# Reading a nanobody interface on an MbcA/ParS/Xre antitoxin family protein, one mutant at a time

The target is an MbcA/ParS/Xre antitoxin family protein from Pseudoalteromonas; the sequence may be one domain of it.

Target: MDKVRQEDLQRTAQVALKTFFNIMKAWQIEPYKQKTLLGARGAHIYEQWQQGCAGSLSEDVLIRISYVIGIYRGLGLIFNDRLQADSWINKPNEHFDGLSALEYILDDVDEGLKNVRTLIDII

Starting nanobody, numbered sequentially along the chain: DVQLVESGGGLVQPGGSLRLSCAASESLSNFPVMAWYRQGPGEQRELVAVINNGGRTNYADSVKGRFTISRDNAKNMVYLLMSNLRPEDTAVYYCNRFLGDPWGQGTQVTVSS

Here is the predicted structure of the unmutated complex.
Amino acid sequence: MDKVRQEDLQRTAQVALKTFFNIMKAWQIEPYKQKTLLGARGAHIYEQWQQGCAGSLSEDVLIRISYVIGIYRGLGLIFNDRLQADSWINKPNEHFDGLSALEYILDDVDEGLKNVRTLIDII
Amino acid sequence: DVQLVESGGGLVQPGGSLRLSCAASESLSNFPVMAWYRQGPGEQRELVAVINNGGRTNYADSVKGRFTISRDNAKNMVYLLMSNLRPEDTAVYYCNRFLGDPWGQGTQVTVSS
């Protein structure tokens, strides 16, 4: 991989991670749950990603981030109030048998993200 | 806080029709996606239909082809036209913003053979 392509991959990872962590702040999600959503194994890797020091990201991490971004944006289209949109991920709801969307996602991150995104995209 | 008042429920025979109404206390243009939900006896509340400000709709598979959601933003009304009703459609029907809370009292629909 040449130097230019490696720098492009690093820039993509930095933008994706920055966006993800801004959403985590908006949703008020604690660090342990953020690690689970990303699939960040080990404390040093998560800390490096939080500081933007990630080189490149694996495809599955980028896919998880893309689902999180899609859910965030979709909630903004559904709710007229950003505070209500940002609070939804943590609220127990009947779409997930009384679990919050976050609790549902954390049981099986890849399938959970996919299913929550599908619900958000119903219209 | 918005208030949503459902009406139009009642007792109907299988194969019959009903039109439910939902009156909003403020402009529906402020609610980009509106929905009808229902809760049968001993069941969880389930999504029935959604409609956005552009008139795009989606329906639960169990009601496709039989139910029609519509909205009239000028009158602050959301409607659910239910046709070819079945006993399984018996439920309390609720109008709300899609994914929103809190819930009104709903309107009872009973389909009895």
């Amino acid at each position: 991989m040449d130097k230019v392509r490696q720098e492009d991959l690093q820039r993509t990872a930095q933008v994706a991670l920055k966006t993800f962590f801004n959403i985590m702040k908006a949703w008020q999600i604690e660090p342990y749950k953020q690690k689970t959503l990303l699939g960040a194994r080990g404390a040093h890797i998560y800390e490096q990603w939080q500081q933007g020091c990630a080189g490149s990201l694996s495809e599955d991490v980028l896919i998880r981030i893309s689902y999180v971004i899609g859910i965030y944006r979709g909630l903004g289209l559904i709710f007229n109030d950003r505070l209500q949109a940002d609070s939804w991920i943590n609220k127990p709801n009947e779409h997930f048998d009384g679990l919050s969307a976050l609790e549902y996602i954390l049981d099986d991150v890849d399938e959970g993200l996919k299913n929550v995104r599908t619900l958000i995209d119903i219209i | 806080d918005v208030q949503l008042v459902e009406s139009g429920g009642g007792l109907v025979q299988p194969g019959g029709s009903l039109r439910l109404s939902c009156a909003a206390s403020e402009s529906l243009s402020n609610f980009p996606v509106m929905a009808w939900y229902r809760q049968g006896p001993g069941e969880q509340r389930e999504l029935v239909a959604v409609i956005n400000n552009g008139g795009r709709t989606n329906y639960a598979d169990s009601v496709k082809g039989r139910f029609t959601i519509s909205r009239d933003n000028a009158k602050n009304m959301v409607y659910l036209l239910m046709s070819n009703l079945r006993p399984e459609d018996t439920a309390v029907y609720y109008c709300n913003r899609f994914l929103g809370d809190p819930w009104g009292q709903g309107t009872q629909v009973t389909v009895s053979s």

The structures are computed models, and whether each change strengthens, weakens or preserves binding is likewise a computed judgement, not a measurement.

## G100S

Problem: G100 sits in CDR3 of the binder and has no side chain. Does a small polar one, in the replacement G100S, improve the design?

Solution: G100S is expected to help, and it becomes the reference. G100 makes no steady contact with the target, and S100 only grazes F79, in a target loop. Elsewhere, the binder's P32 gains packing on I78, while R97 loses its hydrogen bond to Q84. These are small shifts in both directions, and they don't clearly explain the gain.

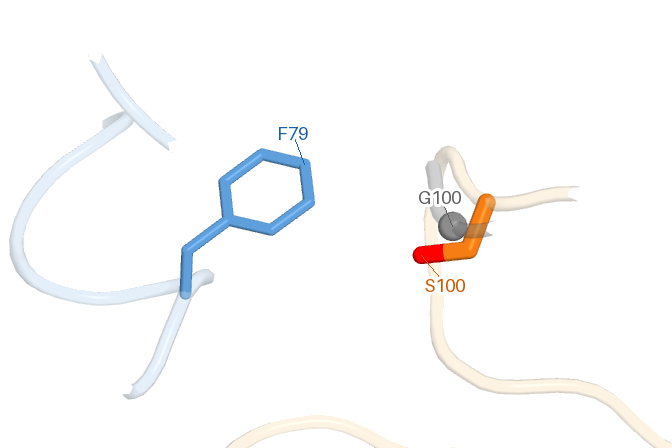
G100S in close-up, with the old side chain in gray, the new one in orange and the target's F79 in blue. Dashes in these pictures mark polar contacts in a single prediction; a bond that most other predictions lack is treated as absent in the text.

## V33F

Problem: V33 is a compact nonpolar residue in CDR1. Would a larger, aromatic side chain do better here, as in V33F?

Solution: This replacement is expected to hurt badly, so the reference keeps V33. There, V33 packs on the target's I78, in a helix, and I123, in a loop near the end of the chain. The mutant has no reliably modelled interface, so its contacts can't be compared. Phenylalanine is nonpolar too, so polarity is not the issue; its extra bulk may be hard to fit in this version of the binder.

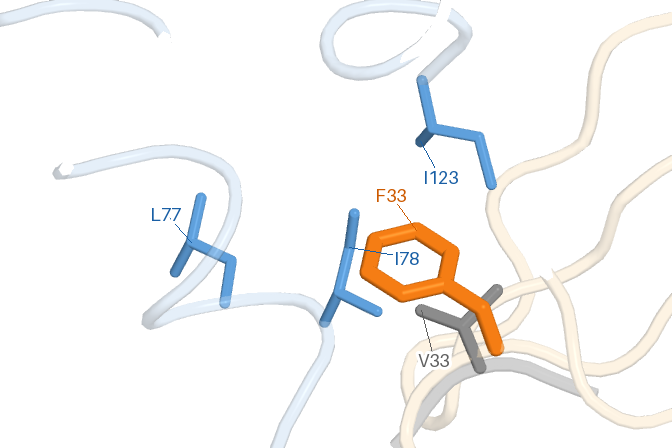
V33F in close-up, with the target's L77, I78 and I123.

## V33F, R56I, N58R and F98W

Problem: This mutant changes CDR1, CDR2 and CDR3 together. V33F returns, R56I removes a positive charge, N58R adds one, and F98W enlarges an aromatic ring. Can the four work as a set?

Solution: The set is expected to hurt badly, and the reference stands. In it, F98 packs on I78, L119 and I122, N58 packs on I122 and its side chain hydrogen-bonds to that residue's backbone, and R56 lightly touches I123. None of these contacts can be confirmed in the mutant, whose placement on the target is uncertain. V33F alone already does badly, so it may be enough to explain the result; the other three replacements can't be judged from this mutant.

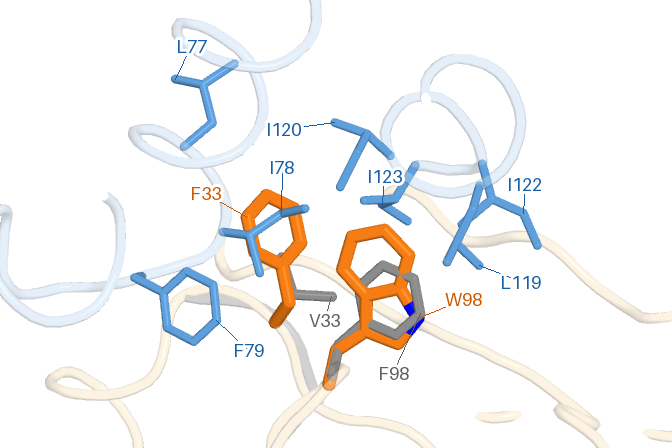
F98W and V33F, laid onto the earlier design's pose, near the target's L77, I78, F79, L119, I120, I122 and I123.

## P32D

Problem: P32, in CDR1, is a rigid, nonpolar residue. What happens if it becomes a negatively charged one, through P32D?

Solution: A large loss is expected, and P32 stays. In the reference it packs on the target's I78, F79 and N80. D32 keeps only the contact with N80, the polar member of that trio. Other binder residues lose contacts as well: V33 with I123, Y37 with H95, and Q44 its hydrogen bond to D97. A likely reason is that a charged side chain is a poor partner for nonpolar I78 and F79.

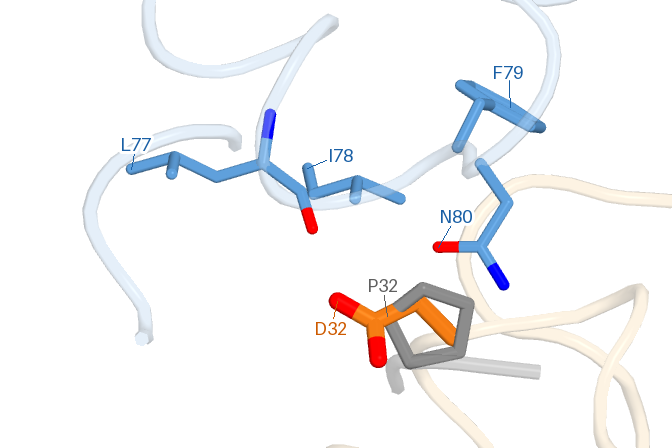
P32D in close-up, beside the target's L77, I78, F79 and N80.

## V33L, N52V, F98Y and L99I

Problem: Here the replacements are mostly conservative. V33L and L99I swap one nonpolar side chain for another, F98Y adds a hydroxyl to a ring, and N52V turns a polar CDR2 residue nonpolar. Does the interface tolerate all four at once?

Solution: It is not expected to: the predicted harm is large, and the reference is unchanged. Before the change, V33 packs on I78 and I123, N52 on I123, F98 on I78, L119 and I122, and L99 on I78, W88 and L119, with a backbone hydrogen bond to W88. The mutant's interface is too uncertain to show which of these survive. Nothing here separates the four replacements, so none can be blamed.

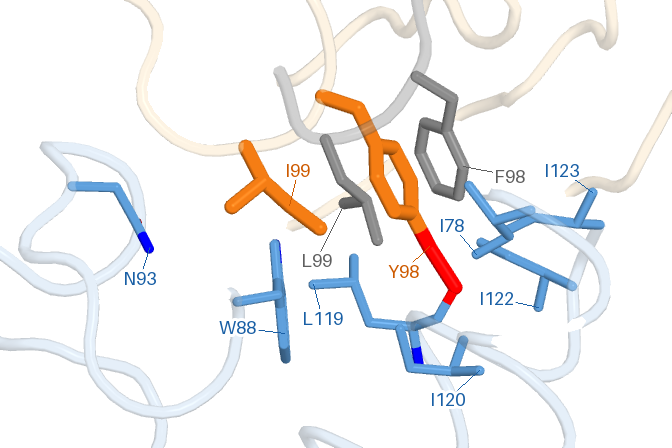
L99I and F98Y in close-up, with the target's I78, W88, N93, L119, I120, I122 and I123.

## F98Y

Problem: F98 is an aromatic residue in CDR3. Tested alone, does the added hydroxyl of F98Y help or get in the way?

Solution: F98Y is expected to help, and the reference now carries Y98 alongside S100. F98 packs on I78, L119 and I122. Y98 still packs on I78 and I122, and its side chain now hydrogen-bonds to the backbone of L119. There are costs: Y37 no longer packs on H95, nor L99 on I78. Tyrosine keeps the ring and adds a polar group, and the new hydrogen bond plausibly outweighs the lost packing.

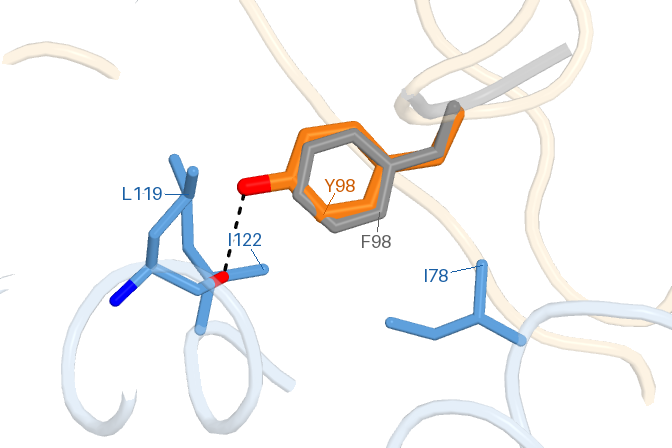
F98Y in close-up, with the target's I78, L119 and I122.

## N30Q

Problem: N30 lies in CDR1. N30Q keeps the same amide group on a slightly longer side chain. Does the extra reach matter?

Solution: Binding is expected to stay about the same, so the reference keeps N30. That residue only brushes the target's N80, while the backbone of Q30 forms a hydrogen bond to it. The two side chains are chemically alike, which probably explains why so little changes. The added bond brings no predicted benefit.

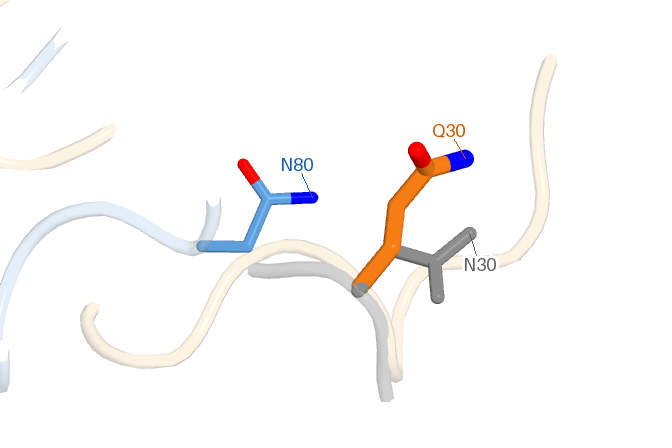
N30Q in close-up, next to the target's N80.

## L99D

Problem: L99 is a nonpolar residue near the middle of CDR3. Can the position accept a negative charge, as in L99D?

Solution: L99D is expected to hurt severely, and L99 remains in the reference. There it packs on W88 and L119, both on target helices, and its backbone hydrogen-bonds to W88. The mutant yields no dependable interface, so the fate of those contacts is unknown. The probable cause is the loss of a nonpolar side chain where it meets nonpolar surface, with a charge put in its place.

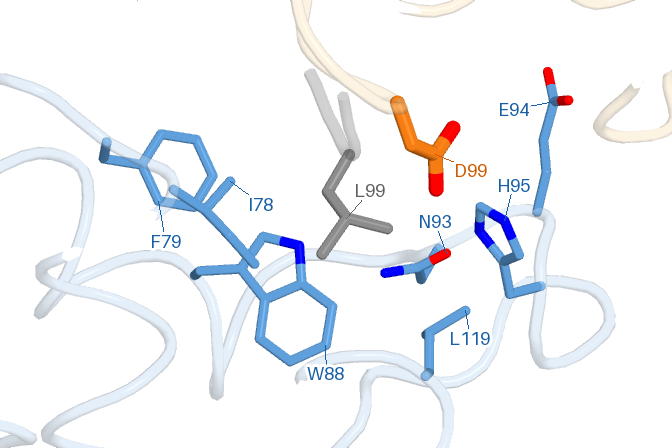
L99D, laid onto the earlier design's pose, near the target's I78, F79, W88, N93, E94, H95 and L119.

## N30F, V50F, N58M and Y98L

Problem: This mutant makes the binding surface more nonpolar. N30F and V50F bring in aromatic rings, N58M removes an amide, and Y98L gives up both a ring and its hydroxyl. Is more nonpolar surface simply better?

Solution: Not in this combination, which is expected to hurt badly; the reference holds. In it, V50 packs on I122 and I123, the side chain of N58 hydrogen-bonds to the backbone of I122, and that of Y98 does the same with L119. The new interface can't be modelled with confidence. Neither methionine nor leucine can make such side-chain hydrogen bonds, which may contribute, but the four replacements are not separated.

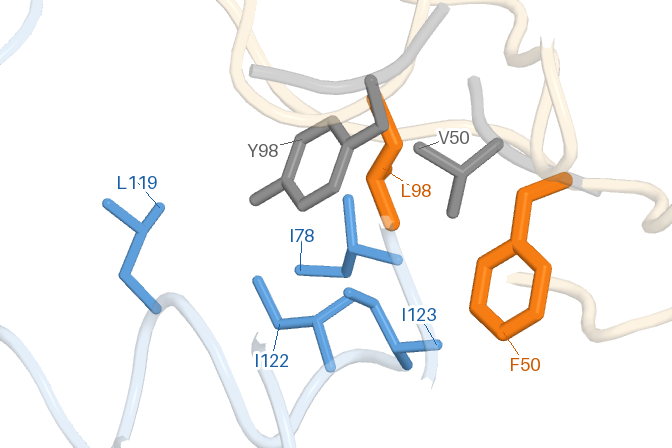
Y98L and V50F in close-up, with the target's I78, L119, I122 and I123.

## V33F, G54D, T57W and D101E

Problem: V33F comes back, now in a binder with Y98 and with three companions. G54D adds a negative charge in CDR2, T57W a large aromatic ring, and D101E lengthens an acidic side chain in CDR3. Does the new setting change the answer?

Solution: This mutant is expected to help, and all four replacements enter the reference. V33 packs on I78 and I123; F33 packs on those two plus L77 and I122. The companions show little: D54 has no steady contact with the target, W57 touches I123 as lightly as T57 did, and E101 lies close to E94, which has the same charge. The wider nonpolar contact of F33 may well contribute, but the credit belongs to the group.

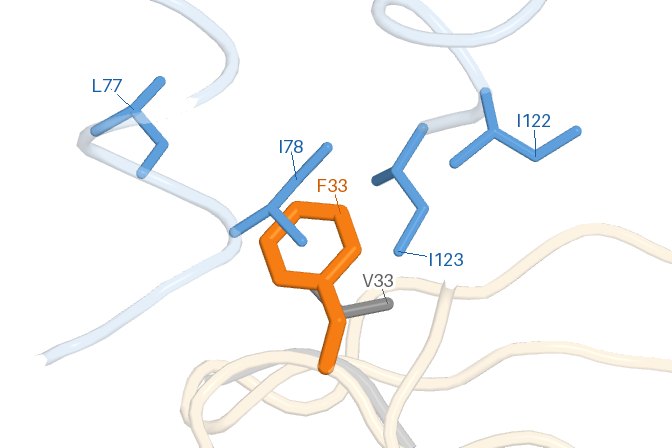
V33F in close-up, with the target's L77, I78, I122 and I123.

## P32I, F33V, N58T and Y98F

Problem: Two of these replacements, F33V and Y98F, restore residues from the starting design. P32I and N58T are new. Can the older pair work with them?

Solution: The combination is expected to hurt badly, and the reference keeps its own residues. Yet many contacts look healthy. I32 packs on L77, I78, F79 and N80, more than P32 does, and T58 keeps the side-chain hydrogen bond to the backbone of I122. On the other side, V33 loses L77 and I122, F98 lacks tyrosine's hydrogen bond to L119, V50 no longer packs on I122, and R56 leaves I123. The contacts alone don't account for so large a drop.

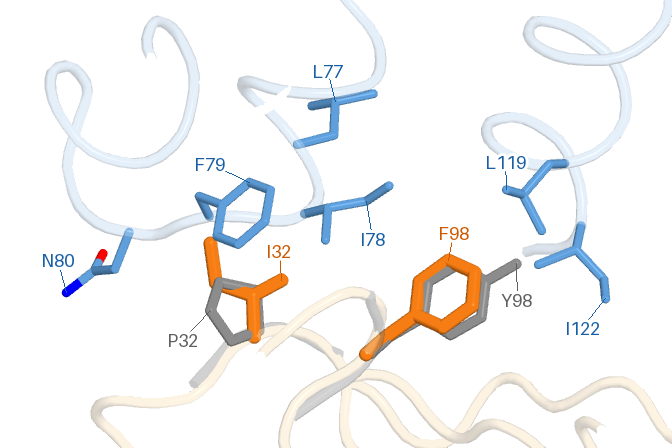
P32I and Y98F in close-up, with the target's L77, I78, F79, N80, L119 and I122.

## P32Y

Problem: P32 is tested alone again, this time with a large aromatic residue that also carries a hydroxyl. Does P32Y gain from its size?

Solution: P32Y is expected to hurt badly, so P32 stays. The proline packs on I78 and N80, whereas Y32 barely meets L77. The binder's L99 also loses its backbone hydrogen bond to W88. The larger side chain probably doesn't fit in the space that proline fills.

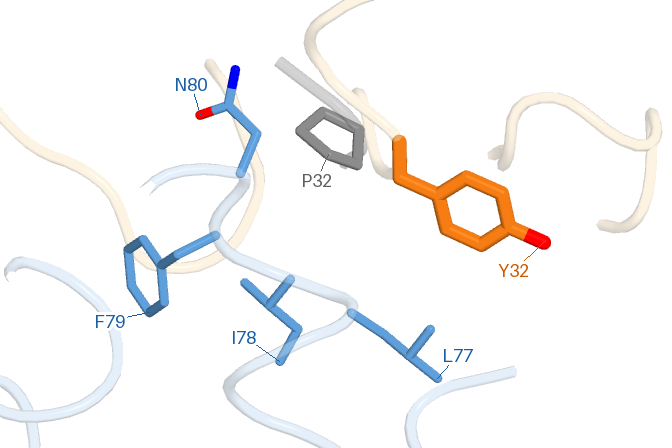
P32Y in close-up, beside the target's L77, I78, F79 and N80.

## E101T

Problem: E101, in CDR3, is negatively charged. Does the neutral residue of E101T bind better?

Solution: It is expected to make almost no difference, and the reference keeps E101. That residue sits near the target's E94, a pairing of like charges, while T101 has no steady contact. Removing the charge might seem helpful, but the predicted balance doesn't move, so the repulsion is probably weak here.

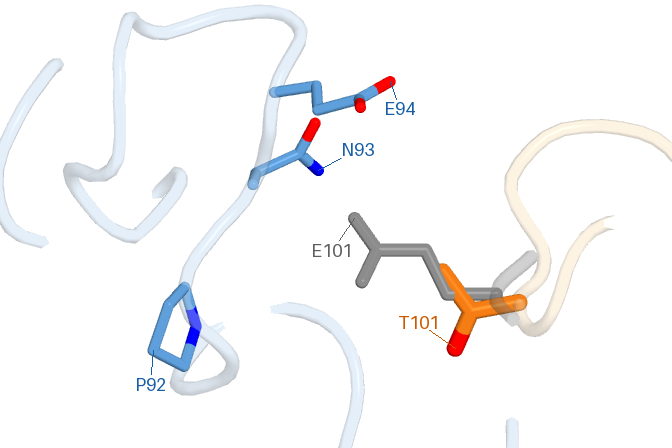
E101T in close-up, with the target's P92, N93 and E94.

## P32Y, R97K, L99W and S100F

Problem: P32Y returns with three CDR3 replacements. R97K keeps a positive charge, while L99W and S100F add large aromatic rings. Can the bigger CDR3 make room for Y32?

Solution: A severe loss is expected, and nothing is carried forward. In the reference, R97 and S100 only graze Q84 and F79, while L99 packs on W88 and L119. The mutant has no trustworthy interface to set against this. P32Y is already very harmful alone and may suffice as an explanation, leaving the other three unresolved.

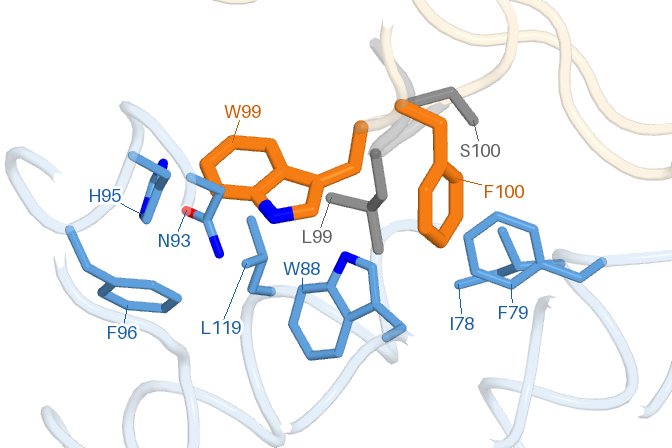
L99W and S100F, laid onto the earlier design's pose, near the target's I78, F79, W88, N93, H95, F96 and L119.

## V50S, W57V, S100L and E101D

Problem: V50S makes a nonpolar CDR2 position polar, W57V shrinks a ring, S100L makes a CDR3 position nonpolar, and E101D shortens an acid. Is this trade acceptable?

Solution: It is expected to hurt badly, and the reference is retained. V50 packs there on I122 and I123, W57 and S100 make only light contacts, and E101 lies near E94. The mutant's contacts can't be read with confidence. Serine offers less nonpolar surface to the two isoleucines, a possible factor, though the replacements were not tested apart.

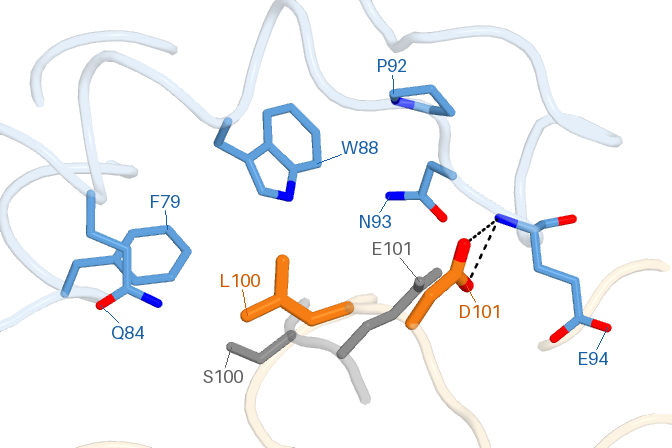
E101D and S100L in close-up, with the target's F79, Q84, W88, P92, N93 and E94.

## N30L, N52T, Y98F and L99A

Problem: N30L swaps an amide for a nonpolar chain, N52T changes one polar residue for another, Y98F removes a hydroxyl, and L99A trims a side chain to a stub. Does the binder survive the mix?

Solution: Again a large loss is expected, and the reference stays. Its N52 packs on I123, Y98 holds the backbone of L119 through its side chain, and L99 packs on W88 and L119. No dependable interface emerges for the mutant. Alanine is too small to fill leucine's place, which may matter, but the blame can't be divided.

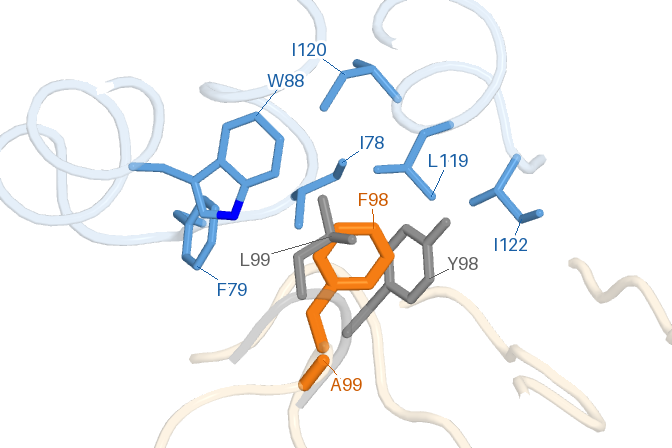
Y98F and L99A, laid onto the earlier design's pose, near the target's I78, F79, W88, L119, I120 and I122.

## The final design

The best design is the reference that gained V33F, G54D, T57W and D101E, on top of G100S and F98Y. It is expected to bind far better than the starting nanobody, and its interface is modelled with confidence.

Final nanobody: DVQLVESGGGLVQPGGSLRLSCAASESLSNFPFMAWYRQGPGEQRELVAVINNDGRWNYADSVKGRFTISRDNAKNMVYLLMSNLRPEDTAVYYCNRYLSEPWGQGTQVTVSS

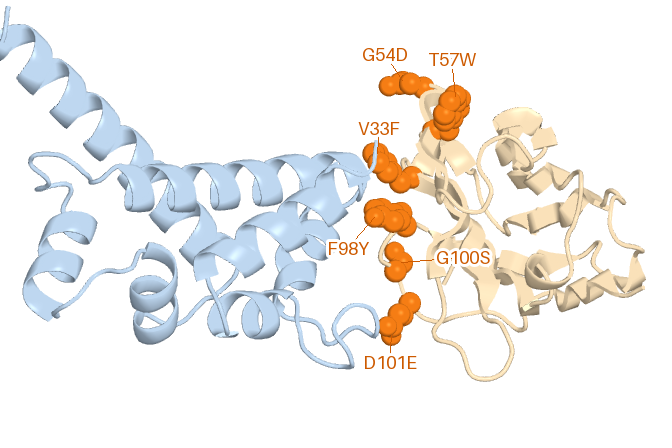
The whole final complex, with the target in pale blue, the binder in pale orange and the side chains that differ from the start as orange spheres.

## What this target wants from a binder

The predictions favor a nonpolar core facing the target's L77, I78, W88, L119, I122 and I123, with hydrogen bonds at its edges.

At binder position 33, a nonpolar side chain suits the site, but its size depends on context: phenylalanine fails alone in the early binder and succeeds later in company. Position 98 favors tyrosine, which combines a ring with a hydrogen bond to the backbone of L119. Position 99 favors leucine. Aspartate there is predicted to be very harmful, while isoleucine, alanine and tryptophan fail only in mixed mutants, so the case against them is weaker.

Position 32 favors proline; aspartate and tyrosine each fail alone. V50 and N52 pack on the target's terminal loop, and N58 hydrogen-bonds to the backbone of I122. Keeping them is the cautious choice, since their replacements were tried only in groups. R45 forms a salt bridge with E94 and was never varied.

Some positions look more forgiving. Position 30 accepts asparagine or glutamine, and 101 accepts glutamate or threonine. Serine is favored over glycine at 100, for reasons the contacts leave unclear. The separate value of D54 and W57 is unknown.

Above all, the predictions advise against putting a charge at position 32 or 99, and against assuming that more bulk or more contacts must mean better binding.